User: The target is a DUF1617 family protein from Bacillaceae.

Target sequence: MIVKIENKYLEQAIDLLFHLSLKGKKSRHRTKLIRKMSERLQEVDEQRVELAKEHAKKDEDGEPVKIDGGKRFDIEDQEAFNHDLKELYEEQLVLDGGDNQGMLKTIRDVLLNCDKEFSGQEAAVYDYLCDQFEGGEA

Starting minibinder: SDFFLEQLRDLLEEFREQRPDPGEVYFFMRMALFLFDEVAEEAEAAGDDEEEREAYEIASRLFHLSRIRRRERALGGGEEEEEQQ

A model of the two together, with the target as the first chain:
Amino acid sequence: MIVKIENKYLEQAIDLLFHLSLKGKKSRHRTKLIRKMSERLQEVDEQRVELAKEHAKKDEDGEPVKIDGGKRFDIEDQEAFNHDLKELYEEQLVLDGGDNQGMLKTIRDVLLNCDKEFSGQEAAVYDYLCDQFEGGEA
Amino acid sequence: SDFFLEQLRDLLEEFREQRPDPGEVYFFMRMALFLFDEVAEEAEAAGDDEEEREAYEIASRLFHLSRIRRRERALGGGEEEEEQQ
């Protein structure tokens, strides 16, 4: 079983999964999945910082220029940066079998049998996760 | 025992006191998950949902605070960040 989740859904997926009312094995497997997603989210945030530095204007010493009290990089070509960000967020976390097989099957069953009502963006994230966990069999 | 729940309470207070940088919040998220799992396992064995509910609320709070801290790192660009969560 292989499940693929685009980076752009990680934060919302974590939030959705954490708020599921689960016990026992289902709860332990849910938190194991959230841990893996959180590890990936950290990597993505680090890569976002590196992309921002690459696209930042450079000062006389070749260092990235910061603005807004050091909270932002002064981006030279915003469209190019946004394009690279889009590619980063479209990359996928790949969860394959091995030690994850039990977790992935458990969460697939949780998602497909979930009777919680989701609205708006939560519903879109839920539908996406269901598709990805069903597609893992194919 | 209340040991893991007490540690989870302490973790939330430590987050508030240290005000971790956006990159540091992932440590708090990982610890919150570990402590929540330990509390949830103990609560299931004891048949006591109240401790698990508190652990869930604290861990949920830590994830929310972590998200706010990560969004405070505005790295440039045209995307608008939501200021309230």

All structures and outcomes here are computed, so verdicts reflect predicted interfaces rather than measured affinities. What do the binder mutations Tyr26Leu, Arg67Tyr, Gly77Met and Glu81Asp do?

Reply: They are predicted to weaken binding greatly. In the starting binder, Tyr26 lies against target Leu41 and Gln42 and hydrogen-bonds to Asp45, while Arg67 and Glu81 form salt bridges with target Asp15 and Arg48. The variant cannot be placed reliably, so the individual effects are unknown.

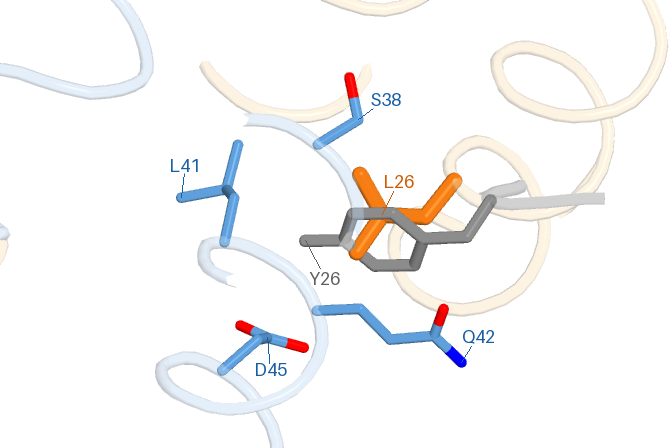
Tyr26Leu near target Leu41, Gln42 and Asp45, with old side chains gray, new ones orange and target residues blue. Here and below, any dashes link polar atoms that lie close in one sampled model; only those that persist from model to model count as bonds in the text.

User: What about Arg67Met, Arg70Glu, Arg73Lys and Leu75Tyr?

Reply: This variant comes out far behind the start, with no dependable binding mode. Binder Arg67 and Arg70 originally pair with target Asp15 and Glu11. Removing one positive charge and reversing the other plausibly suits that acidic patch poorly.

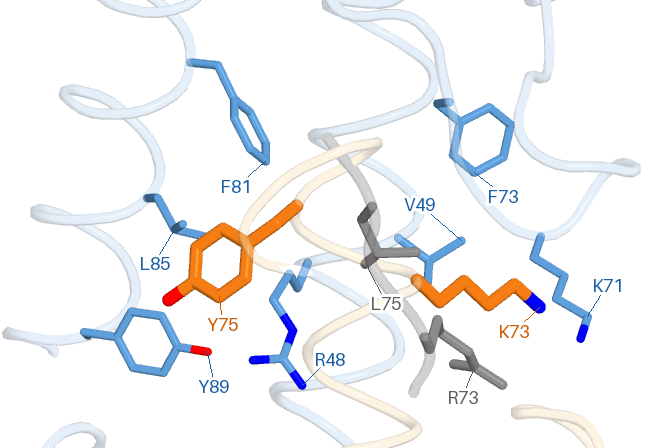
Leu75Tyr and Arg73Lys near target Arg48, Val49 and Lys71.

User: And Tyr56Phe with Ser60Pro?

Reply: Predicted binding is much weaker, and the pose is again uncertain. Both original residues touch target Phe18 and His19 from the binder's third helix. Proline cannot make serine's hydrogen bond to His19 and may also distort that helix.

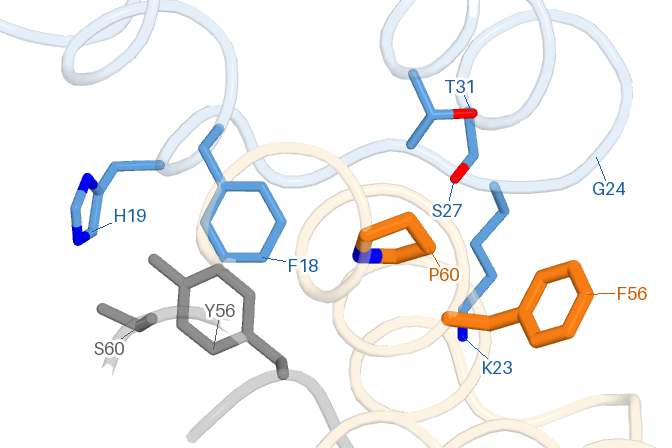
Tyr56Phe and Ser60Pro, overlaid on the earlier pose, near target Phe18 and His19.

User: How do Tyr26Ile and Arg73Lys fare?

Reply: They fall far behind the start, with no convincing pose. Binder Arg73 only grazes the target, so suspicion falls on replacing the Tyr26 ring beside target Leu41 and Gln42, though neither mutation is tested alone.

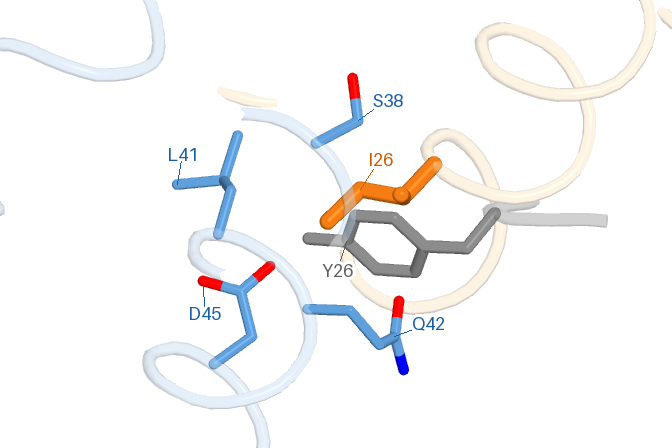
Tyr26Ile near target Leu41, Gln42 and Asp45.

User: What happens with Ala74Pro and Leu75Val?

Reply: The pair is predicted to strengthen binding, giving the best design so far. In the binder's tail, Pro74 keeps alanine's contact with target Arg72. Val75 still touches target Arg48 and Val49, adding Ala52 and a backbone hydrogen bond with Phe73. Both residues restrict backbone motion, which may steady the tail.

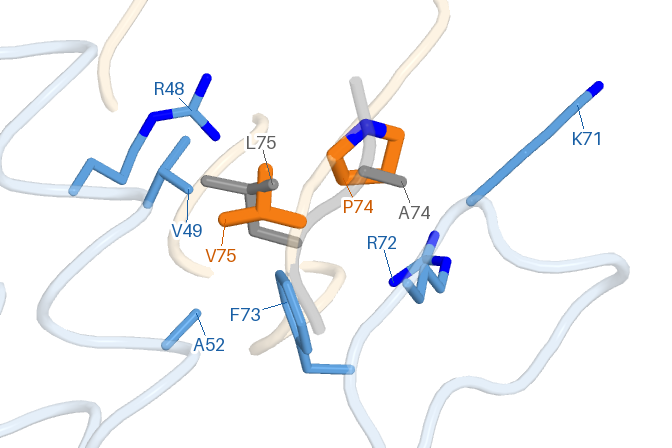
Leu75Val and Ala74Pro near target Arg48, Val49, Ala52, Arg72 and Phe73.

User: Building on that, what about Arg30Asp and Arg73Leu?

Reply: This variant comes out ahead, and both mutations carry forward. Binder position 30, in the second helix, trades a hydrogen bond to target Gln42 for a salt bridge and backbone hydrogen bond with target Arg35. Binder Leu73 rests on target Asp45 and Val49, where arginine made little contact. Charge matching and added packing could both contribute.

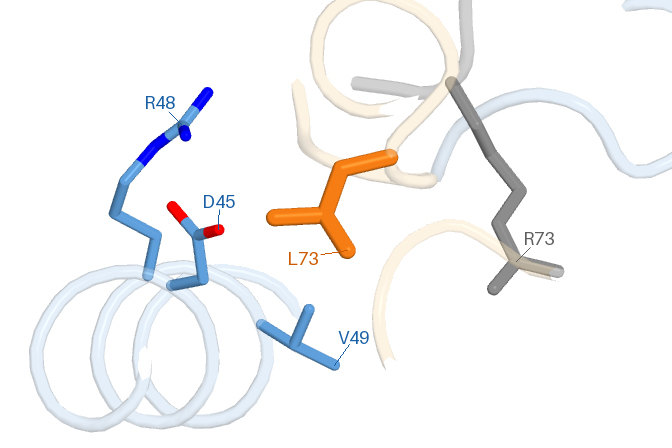
Arg73Leu near target Asp45, Arg48 and Val49, with the old binder overlaid on the new pose.

User: What do Phe63Tyr and Arg70Asn do?

Reply: They sharply weaken predicted binding. Binder Tyr63 gains a hydrogen bond to target Ser38 but leaves Ile34. Neutral Asn70 gives up arginine's salt bridges to target Glu11 and Asp45 and its packing on Leu41, probably too much for a new hydrogen bond to repay.

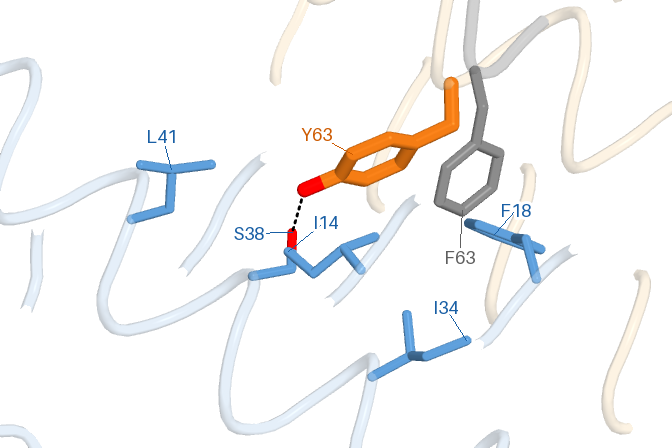
Phe63Tyr near target Ile14, Phe18, Ile34 and Ser38.

User: And Gly76Met with Gly77Tyr?

Reply: They come out behind the best design so far. Binder Tyr77 reaches target Arg72, but Met76 finds no lasting partner, and Val75 loses its backbone bond to target Phe73. The glycines scarcely touch the target but may let the tail bend into place.

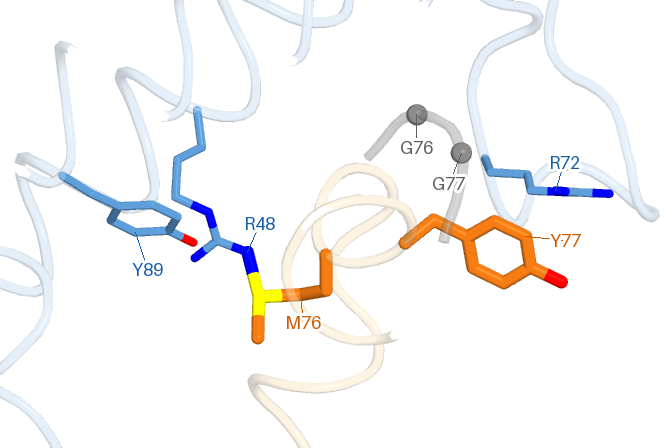
Gly76Met and Gly77Tyr near target Arg48, Arg72 and Tyr89, with the old binder overlaid on the new pose.

User: How about Tyr26Phe, Asp37Glu, Ser60Arg and Val75Glu?

Reply: Together they are predicted to weaken binding. Binder Phe26 keeps much of tyrosine's packing without its hydrogen bonds, and Glu37 swaps a hydrogen bond to target Thr31 for a salt bridge with Arg35. Binder Arg60 still bonds to target His19, while Glu75 loses valine's packing on target Arg48. No single cause stands out.

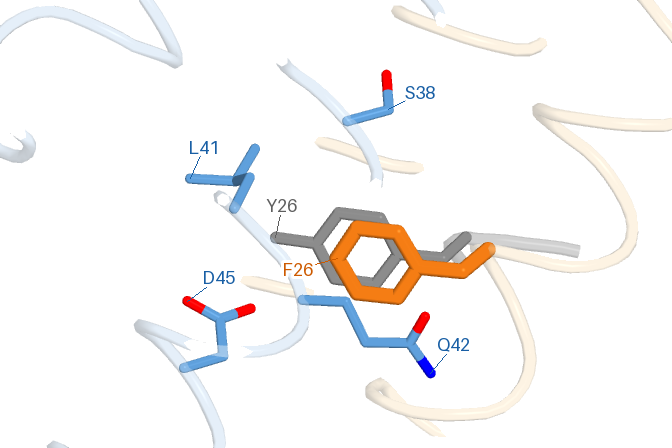
Tyr26Phe near target Ser38, Leu41, Gln42 and Asp45.

User: What about Leu33Ala and Val75Leu?

Reply: The prediction puts them far behind, and the binder shifts. Its Leu33 normally nestles among target Phe18, Thr31, Ile34 and Arg35, where alanine makes no stable contact. Binder Leu75 retains the contact with target Arg48, so the emptied, largely hydrophobic site is the likelier cause.

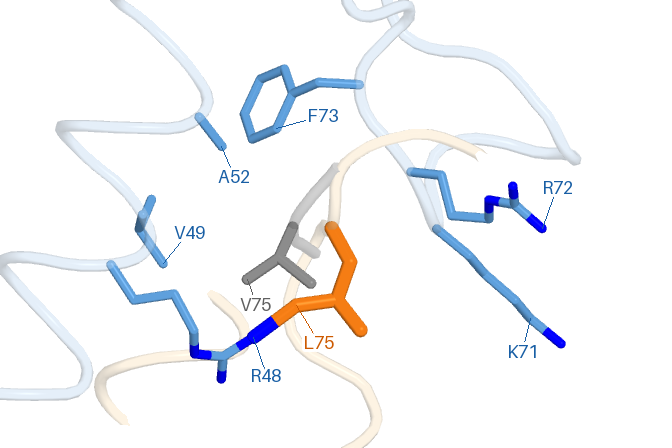
Val75Leu near target Arg48, Lys71 and Phe73.

User: And Tyr26Phe, Asp37Glu, Glu52Leu and Arg67Lys?

Reply: This combination strengthens predicted binding and becomes the best design so far. Binder Phe26 stays on target Leu41 and Gln42, Glu37 stays on Thr31, and Lys67 preserves the salt bridge to Asp15. Binder Leu52 gives up the salt bridge to target Lys23, but binder Glu44 now touches Lys23 and bonds to the Gly24 backbone. Binder Tyr56 also gains a bond to the target's Leu20 backbone.

Tyr26Phe and Asp37Glu also appear in a losing variant, so the accompanying mutations evidently matter.

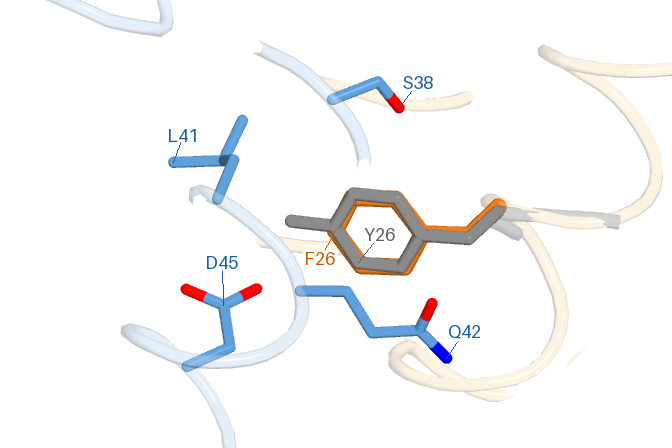
Tyr26Phe near target Leu41 and Gln42.

User: From there, what do Glu37Arg, Glu44Val, Ser60Asn and Glu82Gln do?

Reply: They cause a large drop in predicted binding. Binder Arg37 sits against target Arg28, bringing like charges together, and Val44 loses the contacts with target Lys23 and Gly24. Either could be costly. Binder Asn60 keeps the bond to target His19, and position 82 stays unengaged.

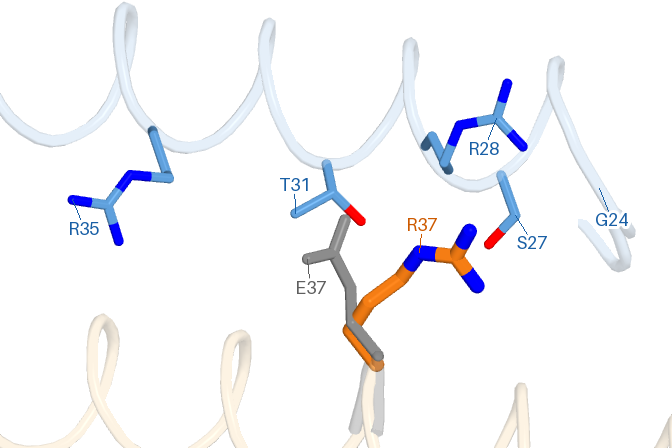
Glu37Arg near target Arg28, Thr31 and Arg35.

User: What about Phe26Ser, Tyr56Trp, Phe63Trp and Arg70Tyr?

Reply: This variant lands far behind. Binder Ser26 loses target Leu41, Trp56 loses hydrogen bonds to target Leu20, Leu22 and Arg30, and Tyr70 cannot form arginine's salt bridges. Binder Trp63 touches more of the target, including Ile14 and Leu41, but that apparently does not compensate.

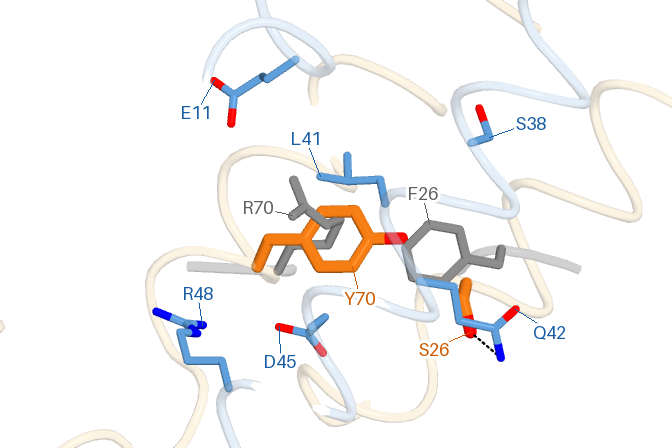
Arg70Tyr and Phe26Ser near target Glu11, Leu41, Gln42 and Asp45.

User: And Phe36Gly with Glu82Asp?

Reply: Binding is predicted to weaken. Binder position 82 has no steady partner before or after, whereas Gly36 removes a ring that lies against target Phe18. Glycine may also loosen the binder's second helix, where Asp30, Leu33 and Glu44 all lose contacts.

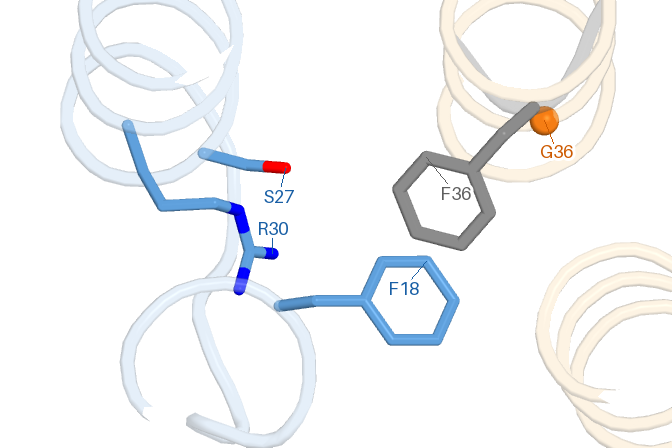
Phe36Gly near target Phe18, Ser27 and Arg30.

User: How do Phe36Ile, Ser60Asp, Arg71Ile and Glu79Lys fare?

Reply: They come out behind. Binder Ile36 also fails to hold target Phe18, suggesting that hydrophobicity alone is insufficient there. Binder Asp60 keeps the bond to target His19, but Lys79 loses target Leu85, and Ile71 drops a marginal contact with target Glu11.

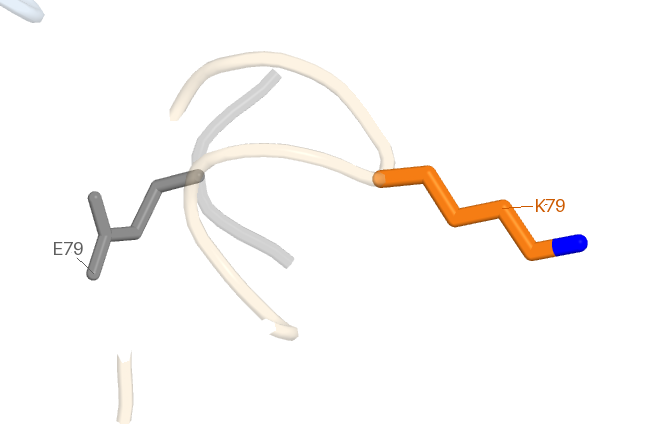
Glu79Lys, with the old binder overlaid on the new pose and no target residue close enough to draw.

User: What happens with Tyr56Asn, Leu73Met, Pro74Glu and Glu80Ser?

Reply: Predicted binding weakens greatly, despite a new salt bridge from binder Glu74 to target Arg48. Binder Asn56 only brushes target Phe18 and lacks tyrosine's hydrogen bonds, while Met73 leaves target Asp45 and Val49. Those losses probably dominate, as position 80 stays unengaged.

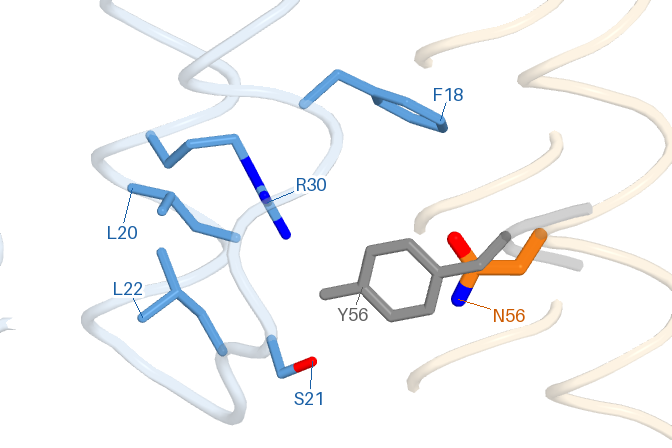
Tyr56Asn near target Phe18, Leu20, Leu22 and Arg30.

User: And Tyr56His, Ser60Ala, Phe63Leu and Gly77Glu?

Reply: Predicted binding is essentially unchanged, and they are not kept. Binder His56, Ala60 and Leu63 all lie against target Phe18, while Glu77 touches target Gln78 and makes a backbone bond to Arg72. The old hydrogen bonds from binder positions 56 and 60 disappear, so covering Phe18 may matter more than those particular bonds.

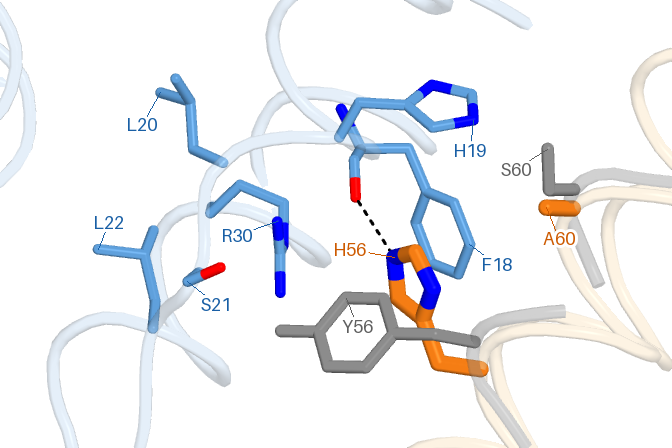
Tyr56His and Ser60Ala near target Phe18, His19 and Leu20.

User: What about Gly76Gln and Glu79Arg?

Reply: They come out about level with the best design so far, which stays. Binder Gln76 only skims the target, as glycine does, and Arg79 loses target Leu85. Neither glycine at 76 nor that Leu85 contact seems essential.

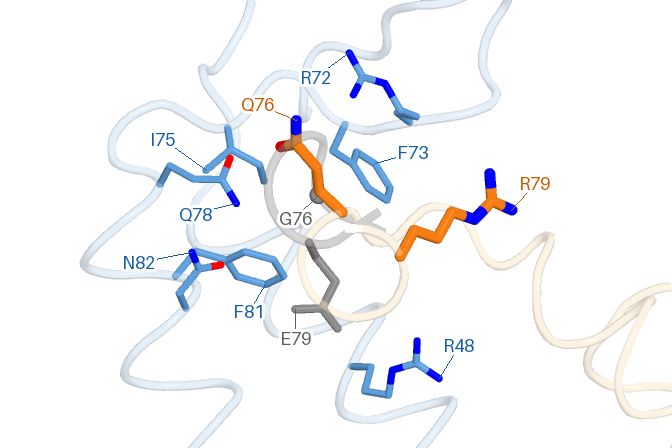
Gly76Gln and Glu79Arg near target Arg72, Ile75, Gln78 and Phe81.

User: What do Met29His and Phe36Tyr do?

Reply: They put the variant far behind. Binder His29 gains contacts with target Ile14 and Ser38, and Tyr36 keeps target Phe18. However, binder Phe26 loses target Leu41 and Leu33 loses Thr31. The added polar groups may disturb the second helix's fit, though the contacts do not clearly explain so large a drop.

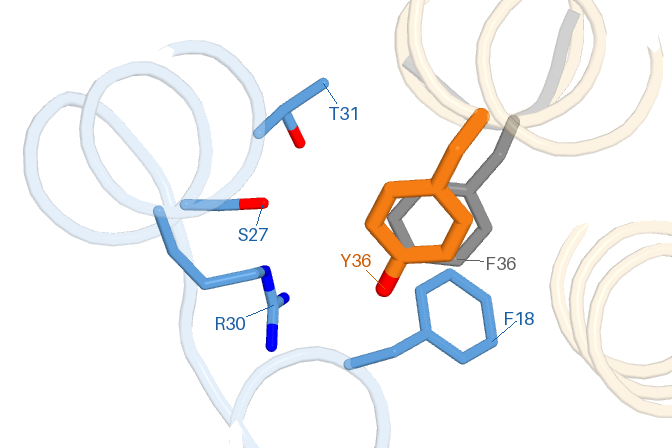
Phe36Tyr near target Phe18, Ser27, Arg30 and Thr31.

User: Which design is best overall, and what does this target want?

Reply: The best carries Tyr26Phe, Arg30Asp, Asp37Glu, Glu52Leu, Arg67Lys, Arg73Leu, Ala74Pro and Leu75Val. It comes out far ahead of the start, with a confidently predicted interface.

Final sequence: SDFFLEQLRDLLEEFREQRPDPGEVFFFMDMALFLFEEVAEEAEAAGDDEELREAYEIASRLFHLSKIRRRELPVGGGEEEEEQQ

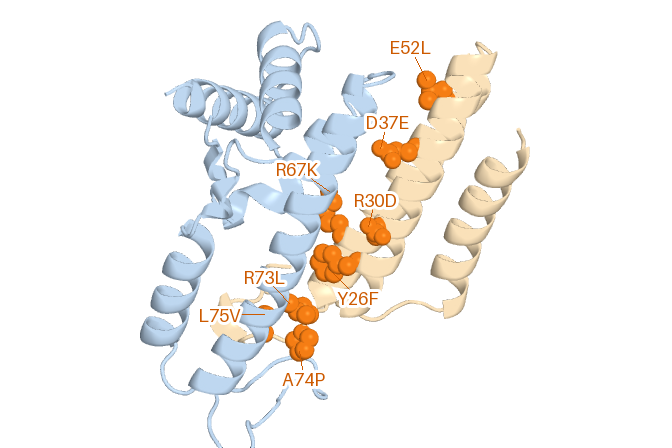
The final complex, with the target pale blue, the binder pale orange and side chains that differ from the start as orange spheres.

Most lessons are inferred from grouped mutations. The predictions favor covering target Phe18 with binder Leu33, Phe36, a ring at 56, Ala59 and a hydrophobic residue at 63, where leucine appears tolerated. Beside target Leu41 and Gln42, they favor an aromatic residue at binder position 26.

They also favor matched charges: binder Lys67 and Arg70 facing target Glu11, Asp15 and Asp45, and acidic binder residues at 30, 37 and 44 along the basic stretch from target Lys23 to Arg35. In the binder's tail, Leu73, Pro74 and Val75 suit the surface around target Arg48 and Val49.

The binder changes to avoid are shrinking Leu33, removing the rings at 26, 36 or 56, adding polar groups at 29 and 36 together, losing the positive charge at 70, placing arginine at 37 and putting proline in the third helix. New contacts elsewhere do not appear to make up for such changes in the predictions.